Interviewer: A tyrosine sits near the end of a strand, just before a glycine and two phenylalanines in a loop. That is our site on a bacterial ADP-ribose pyrophosphatase.

The target sequence is: MRVAFDNDADVELIERGTEYAGFFRLDRLVLRHRRFDGGWTAPLTRELVLRRPAVGLLPYDPVADRVVLLEQFRLGAWIADRPGWMVEIPAGLIDTGESKEHSAARETREETGLDVAEMLPIGEFATSPGGFNEWVTLLCGRVTAPAERSLHGLASEQEDIRILPMPAEEALAMLAEGRIQNAITLIALQWFELNRESLRRRWASLEAAGSGL

The starting minibinder is: GGKNEKERKEIKEKIKETIEEIIEKEEEFDDVRDEINSPKNQENYAKAALADGEEKKELLKENDELQEEAKKISKETLKYEKKLSKLKKELRKL

Co-folded model of the target and the binder:
Amino acid sequence: MRVAFDNDADVELIERGTEYAGFFRLDRLVLRHRRFDGGWTAPLTRELVLRRPAVGLLPYDPVADRVVLLEQFRLGAWIADRPGWMVEIPAGLIDTGESKEHSAARETREETGLDVAEMLPIGEFATSPGGFNEWVTLLCGRVTAPAERSLHGLASEQEDIRILPMPAEEALAMLAEGRIQNAITLIALQWFELNRESLRRRWASLEAAGSGL
Amino acid sequence: GGKNEKERKEIKEKIKETIEEIIEKEEEFDDVRDEINSPKNQENYAKAALADGEEKKELLKENDELQEEAKKISKETLKYEKKLSKLKKELRKL
């Protein structure tokens, strides 16, 4: 039985073509790969959705102990007969040549109006690697949370986003109640639950050092 | 020794050139994709859903041509991807 595999030696790309190009790119591939017993698969037909890597950011105000989530219409939820307006964190595609941190700050500003002061990594992962090449980098960012909900988004791109600043405990209650059903938001809030006290200590120290108010 | 070192260097240079060709093709693909996603093309696609006959065909014509161009670029890219895979296998033998 094989223990280690090599992408070049153990995978053979036979054919690849684009079936559709739009917001998503859908390719159809014919390939074979090594089996665990050391043989090869038959030629396999597979569909692949391609998109650029993405970034997501959990905005957290450690002074007020508030997070800033957002709400927007999601086609995938609606068509699956689920509530179509989902509670999420800011997220978007990484622009060509842009760092993950710069992308996260830009997307957060565009979608919530918030400036991000500091960032910490949460993780990096594939969303659905059986059919998607999407990789997501998640960050937690220090912000000053607004008191009230507001509307945001780029009108020229038909974006309609409502921001939802709330006490950290409220967001964690939503998580516990199963009201967060977006995967990157779930991961971010689960990480936050485990790390909230550490974050408050870390960023409270920074607030004390930088206090000019 | 030195003979294999020269051959390795030549293969690595060909790999670099092939990667550059792939990047250029992906940029060409992205340009076509941007046009597919343009407000004008999206509007025409939406209008076509409400149209019939020759009007529908005319509204979809540019979109269909852009889709075929994207497919052509992807097919051209495959040639370079296969070349890259072959070069990497040759390098491993050295």
């Amino acid at each position: 039985m094989r223990v280690a595999f090599d992408n070049d030696a153990d995978v053979e790309l036979i054919e690849r073509g684009t079936e559709y190009a739009g917001f998503f790119r859908l390719d159809r591939l014919v390939l074979r790969h090594r089996r665990f017993d050391g043989g090869w698969t038959a030629p396999l037909t597979r569909e692949l959705v391609l998109r650029r890597p993405a970034v997501g950011l959990l905005p957290y105000d450690p002074v007020a102990d508030r997070v800033v989530l957002l709400e927007q219409f999601r086609l995938g939820a609606w068509i699956a007969d689920r509530p179509g307006w989902m509670v999420e964190i800011p997220a978007g595609l990484i622009d060509t040549g842009e760092s993950k941190e710069h992308s996260a700050a830009r997307e957060t500003r565009e979608e919530t109006g918030l400036d991000v002061a500091e960032m910490l990594p949460i993780g990096e992962f594939a969303t659905s690697p059986g059919g998607f090449n999407e990789w997501v980098t998640l960050l937690c960012g220090r912000v000053t949370a607004p008191a009230e909900r507001s509307l945001h988004g780029l009108a020229s791109e038909q974006e309609d986003i409502r921001i939802l600043p709330m006490p950290a405990e409220e967001a964690l209650a939503m998580l516990a109640e199963g009201r967060i059903q977006n995967a990157i938001t779930l991961i971010a809030l689960q990480w936050f639950e485990l790390n909230r006290e550490s974050l408050r200590r870390r960023w409270a120290s920074l607030e004390a050092a930088g206090s000019g108010l | 020794g030195g003979k294999n070192e020269k051959e390795r260097k030549e293969i690595k240079e060909k790999i670099k050139e092939t990667i550059e060709e792939i990047i250029e093709k992906e940029e060409e693909f992205d340009d076509v994709r941007d046009e597919i996603n343009s407000p004008k093309n999206q509007e025409n696609y939406a209008k076509a859903a409400l149209a019939d006959g020759e009007e529908k065909k005319e509204l979809l014509k540019e979109n269909d041509e852009l889709q075929e161009e994207a497919k052509k670029i992807s097919k051209e890219t495959l040639k370079y991807e296969k070349k890259l895979s072959k070069l990497k296998k040759e390098l491993r033998k050295l």

How do they meet?

Designer: Binder helix 3 lies along the target strand from Leu13 through that tyrosine, Tyr20, to Ala21, while helix 1 meets the strand's end and the following loop. Every structure and outcome here is a computed prediction, with nothing measured in a lab.

Interviewer: Each trial builds on the best design so far, the parent. What does Ile36Ala/Leu78Phe/Ser85Lys do?

Designer: It comes out about level, so the parent stays. Phe78 adds target Ile14 to its contacts, and Lys85 hydrogen bonds to the target backbone at Asp8 and Val11. But Ala36 only grazes target Ala21, and helix 1 loses hydrogen bonds to the loop, so the effects may cancel.

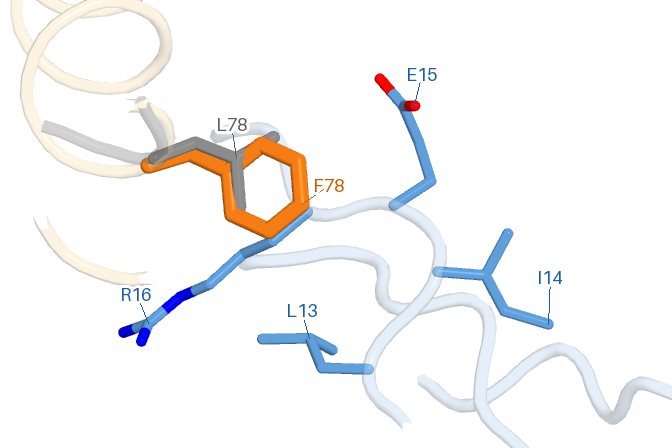
Leu78Phe beside target Leu13 through Arg16, with the old side chain gray, the new one orange and target residues blue. Only one of the repeated predictions is pictured each time, with dashes for its possible hydrogen bonds; a bond that most other predictions lack is treated as absent in the text.

Interviewer: And Asn37His/Glu81Ile?

Designer: Again there is no clear predicted difference, and neither change is kept. His37 rests against target Phe23, giving up the asparagine's hydrogen bonds to the loop backbone. Ile81 loses the salt bridge to target Arg16. The contacts don't explain why this costs so little.

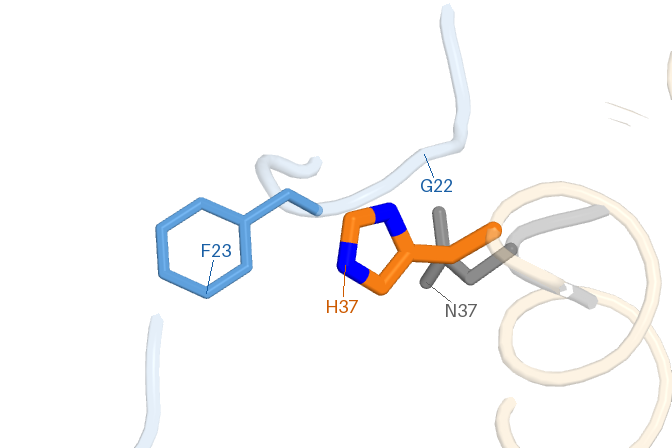
Asn37His beside target Gly22 and Phe23.

Interviewer: What about Phe29Leu/Lys71Glu/Lys82Tyr?

Designer: A large predicted loss, with no reliable placement of the binder. In the parent, Phe29 covers target Thr18, Ala21 and Arg25, Lys71 lies against target Glu19, and Lys82 bonds to the backbone of target Ile14. Reduced packing and repulsion between glutamates are plausible causes.

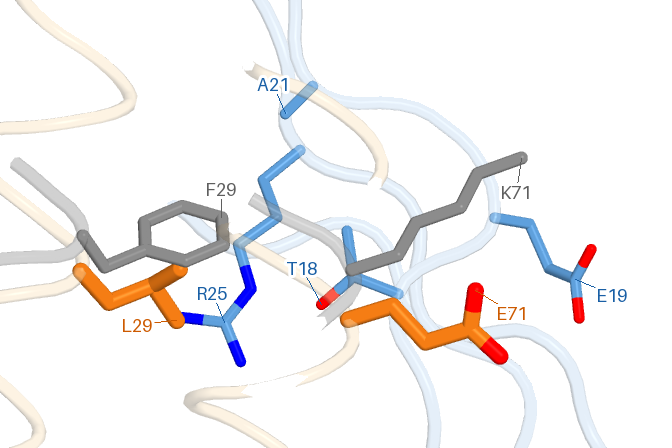
Phe29Leu/Lys71Glu with target Thr18, Glu19, Ala21 and Arg25.

Interviewer: How does Arg33Leu/Leu78Ala/Lys82Gln fare?

Designer: It gives a predicted loss, and the pose is too uncertain to read. Leucine's side chain cannot replace Arg33's hydrogen bonds to the target loop, and alanine offers the strand less surface, but neither can be singled out.

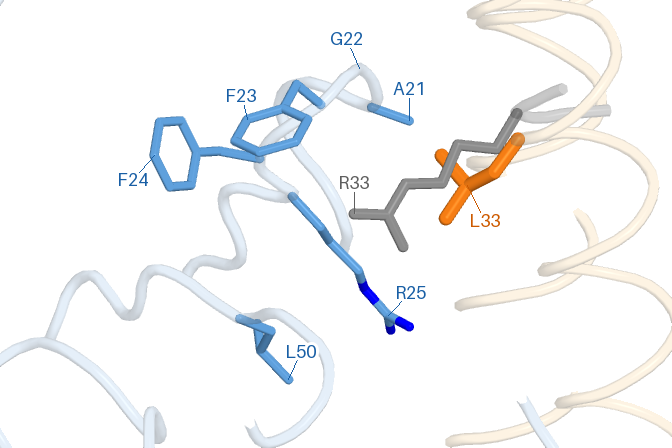
Arg33Leu near target Ala21 through Arg25 and Leu50.

Interviewer: And Asn37His/Lys71Phe/Leu78Met?

Designer: This is also a predicted loss without a dependable pose. His37 appeared earlier in a neutral trial, which casts some suspicion on the ring replacing lysine near target Glu19, or on the flexible methionine.

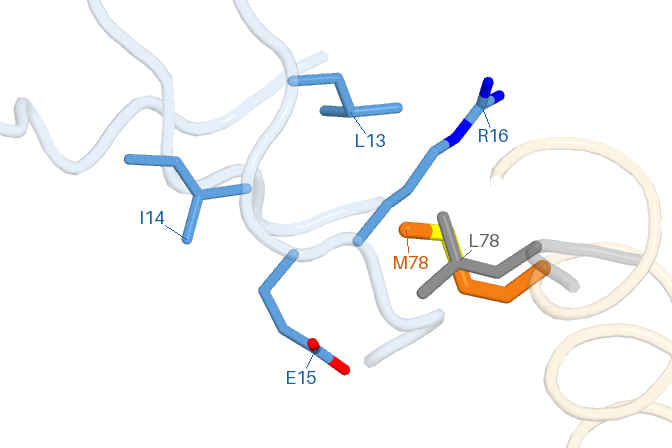
Leu78Met beside target Leu13 through Arg16.

Interviewer: What happens with Leu78Phe alone?

Designer: It brings a predicted gain and becomes the parent. The ring keeps leucine's contacts with target Leu13, Glu15 and Arg16 and adds Ile14. Its broad face probably covers the strand better, since even charged side chains have nonpolar stems to pack against. Binder Lys82 loses its backbone hydrogen bond, yet the design improves.

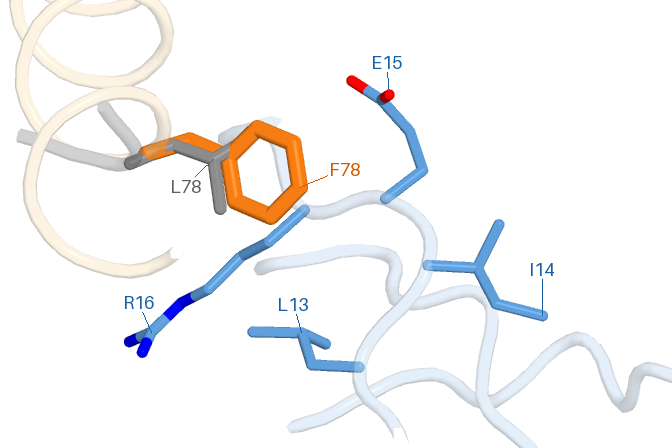
Leu78Phe with target Leu13, Ile14, Glu15 and Arg16.

Interviewer: What does Gln67Asn do?

Designer: The result is a predicted loss. Asn67 keeps the hydrogen bond to the backbone of target Ala21 but no longer packs against that residue or Tyr20. Glutamine's extra methylene seems to let it do both jobs.

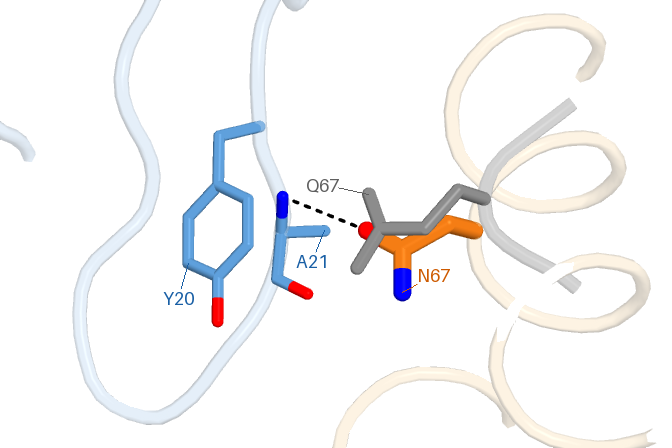
Gln67Asn beside target Tyr20 and Ala21.

Interviewer: And Phe29Ile/Ile36Phe/Phe78Glu?

Designer: Together they produce a predicted loss. Ile29 retains only target Arg25, and Phe36 shifts from target Ala21 to Tyr20 and Gly22. Glu78 bonds to the backbone of target Arg16, but gives up most of the ring's packing and puts a negative charge near target Glu15, probably an unfavorable exchange.

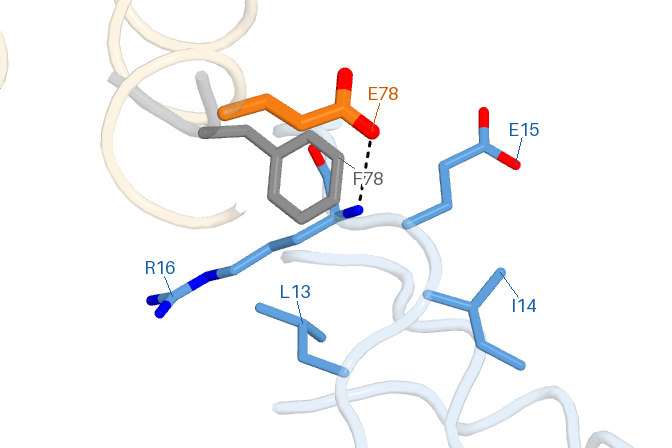
Phe78Glu beside target Leu13 through Arg16.

Interviewer: How about Arg33Gln/Tyr45Arg?

Designer: That pair is a predicted gain, and both changes carry forward. Arg45, on helix 2, hydrogen bonds to target Tyr20, where the old tyrosine made no lasting contact. Gln33 keeps the backbone bond to target Gly22 but drops the one to Phe23. Arginine's reach may explain the gain, though no trial isolates it.

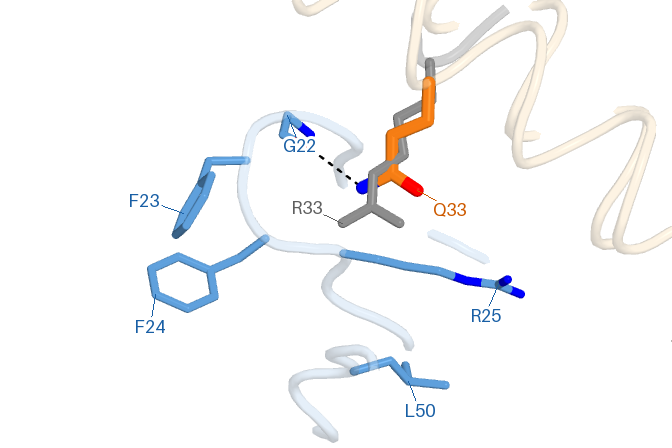
Arg33Gln near target Gly22 through Arg25 and Leu50.

Interviewer: What follows from Phe29Leu/Lys88His?

Designer: The predicted loss is large. Leu29 holds target Arg25 but lets go of Thr18 and Ala21, much as isoleucine did. His88 still touches target Asp8 but lacks lysine's salt bridge. Either the missing ring or the missing charge could matter.

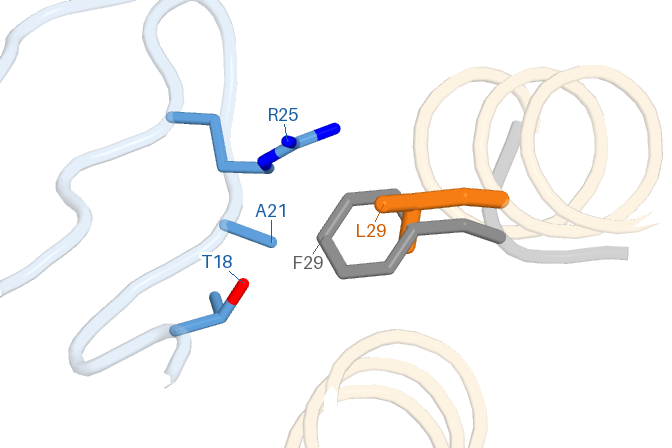
Phe29Leu with target Thr18, Ala21 and Arg25.

Interviewer: And Lys16Ala?

Designer: The prediction is essentially unchanged, so the parent stays. Neither side chain at this helix 1 position makes sustained contact with the target.

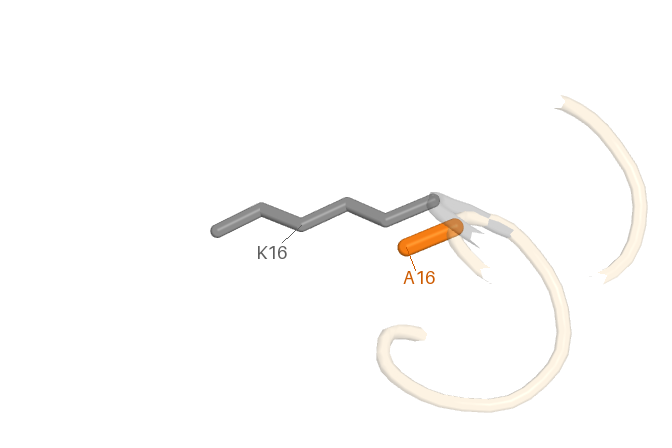
Lys16Ala, with no target residue close enough to draw.

Interviewer: What about Arg45Asp/Lys71Ala/Arg92Asn?

Designer: It amounts to a predicted loss. Asp45 loses target Tyr20, Ala71 leaves target Glu19 and only brushes Thr18, and Asn92 no longer reaches target Asp8 and Ala9. Binder Ser74 also loses contacts with Thr18. The shorter side chains apparently cannot span these gaps.

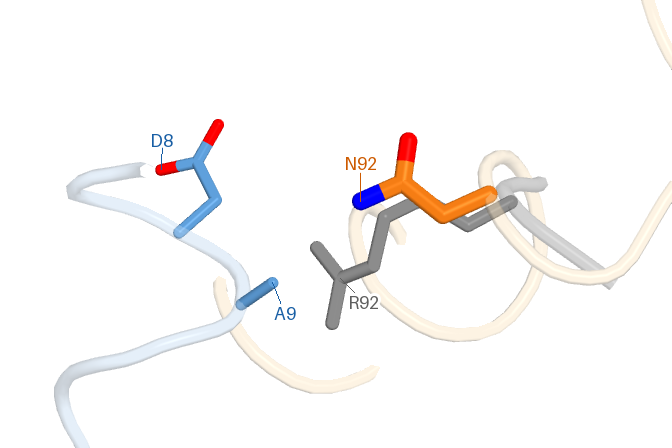
Arg92Asn near target Asp8 and Ala9.

Interviewer: And Arg45Pro/Lys71Leu?

Designer: A large loss is predicted. The hydrogen bond from position 45 to target Tyr20 disappears, and Leu71 settles on target Thr18 instead of Glu19, while binder Ser74 stops packing there. Proline lacks a backbone amide hydrogen and may also disturb helix 2.

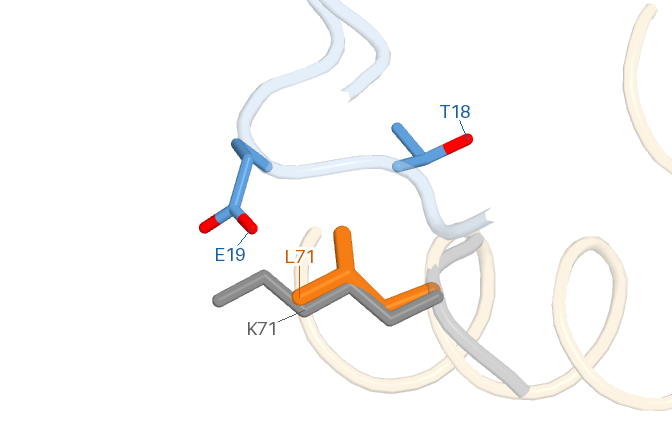
Lys71Leu beside target Thr18 and Glu19.

Interviewer: How does Phe29Gln/Ile36Asn/Phe78Trp compare?

Designer: It shows a predicted loss. Trp78 covers the same target residues as phenylalanine, but Gln29 keeps only target Arg25, and Asn36 trades packing on target Ala21 for a backbone hydrogen bond. Binder Arg45 and Lys71 lose their partners too. A new salt bridge from binder Asp34 to target Arg52 evidently doesn't compensate.

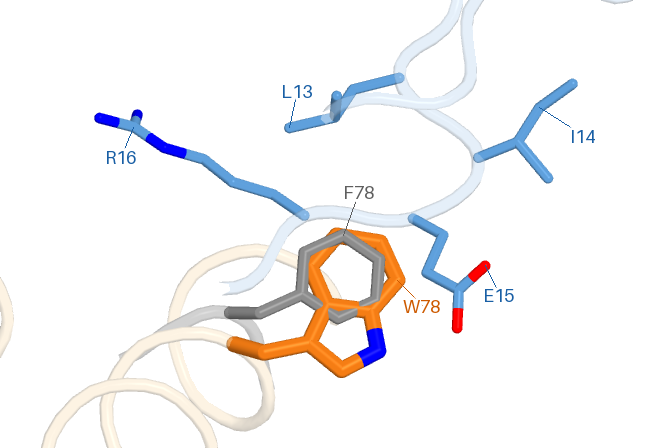
Phe78Trp beside target Leu13 through Arg16.

Interviewer: What does Asn63Phe/Tyr80Phe/Ser85Ala do?

Designer: It yields a predicted gain and becomes the parent. Phe63 packs against target Tyr20, where asparagine had no regular contact. Positions 80 and 85 don't steadily engage the target before or after, so the aromatic pairing is the likeliest cause.

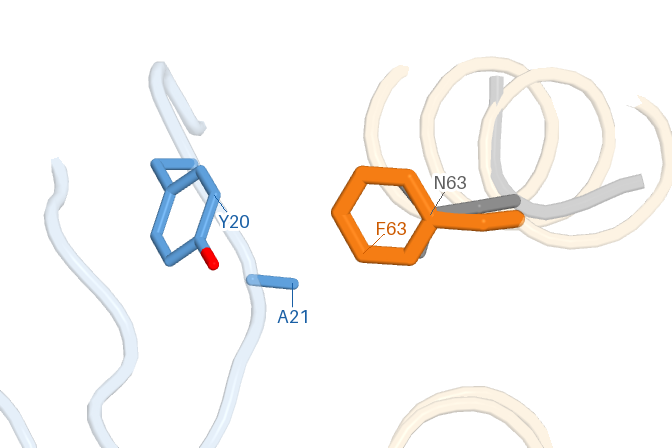
Asn63Phe beside target Tyr20 and Ala21.

Interviewer: And Glu26Lys/Phe63Asn?

Designer: The prediction is a loss. Asn63 gives up the packing on target Tyr20, and Lys26 removes a salt bridge to target Arg25. This fits a useful role for Phe63, but the charge reversal could also be responsible.

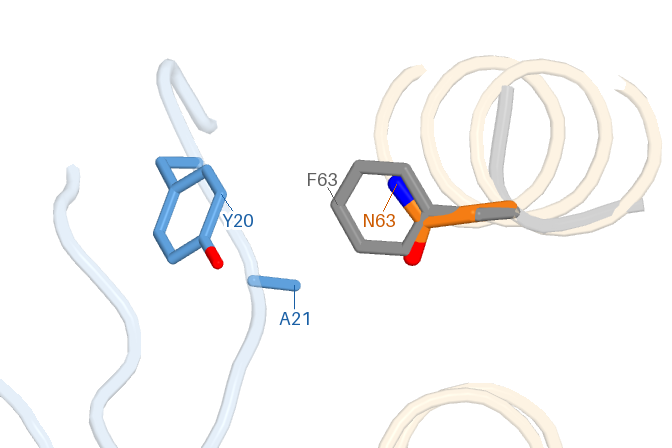
Phe63Asn beside target Tyr20 and Ala21.

Interviewer: What about Phe63Tyr/Gln67Tyr?

Designer: They lead to a predicted loss. Tyr63 swaps packing on target Tyr20 for a backbone hydrogen bond to Ala21. Tyr67 packs along target Glu19 through Ala21, with its backbone bond moved to Glu19, while binder Phe29 loses Ala21. The tyrosines may crowd this corner despite making new contacts.

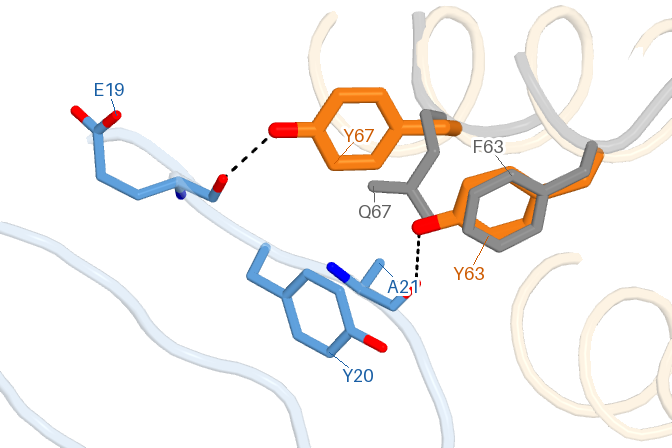
Phe63Tyr/Gln67Tyr with target Glu19, Tyr20 and Ala21.

Interviewer: Which design is best overall?

Designer: The one carrying Arg33Gln/Tyr45Arg/Asn63Phe/Leu78Phe/Tyr80Phe/Ser85Ala. It is a large predicted gain over the start, with a confidently modelled interface.

Its sequence is: GGKNEKERKEIKEKIKETIEEIIEKEEEFDDVQDEINSPKNQENRAKAALADGEEKKELLKEFDELQEEAKKISKETFKFEKKLAKLKKELRKL

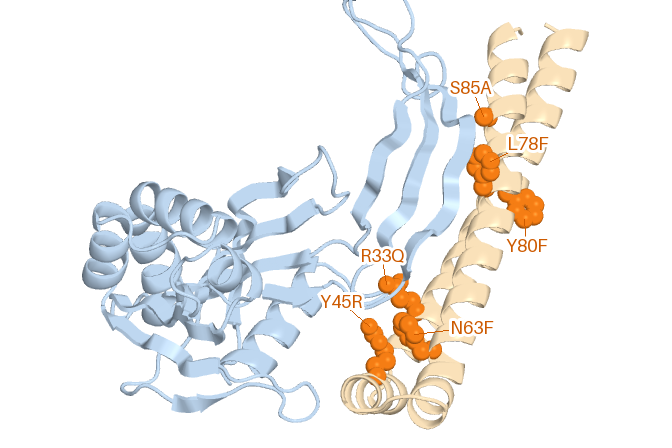
The final complex, with the target pale blue, the binder pale orange and side chains that differ from the start as orange spheres.

Interviewer: So what does this target want from a binder?

Designer: The predictions favor aromatic cover along the strand, with long polar side chains around it. The clearest evidence supports binder Phe78 across target Leu13 through Arg16, and binder Gln67 at target Tyr20 and Ala21. Combined changes suggest keeping Phe29 over target Thr18, Ala21 and Arg25, and engaging Tyr20 with binder Phe63 and Arg45.

The favored design also sets Ile36 against target Ala21, offers the loop backbone amides at 33 and 37, and places Ser74 at target Thr18 and Lys71 at target Glu19. Binder Glu26 and Glu81 pair with target Arg25 and Arg16, while binder Lys88 and Arg92 reach target Asp8.

The predictions argue against shortening binder position 67. Less directly, they discourage losing the ring at 29, acids at 71 or 78, lysine at 26, proline or aspartate at 45, and paired tyrosines at 63 and 67.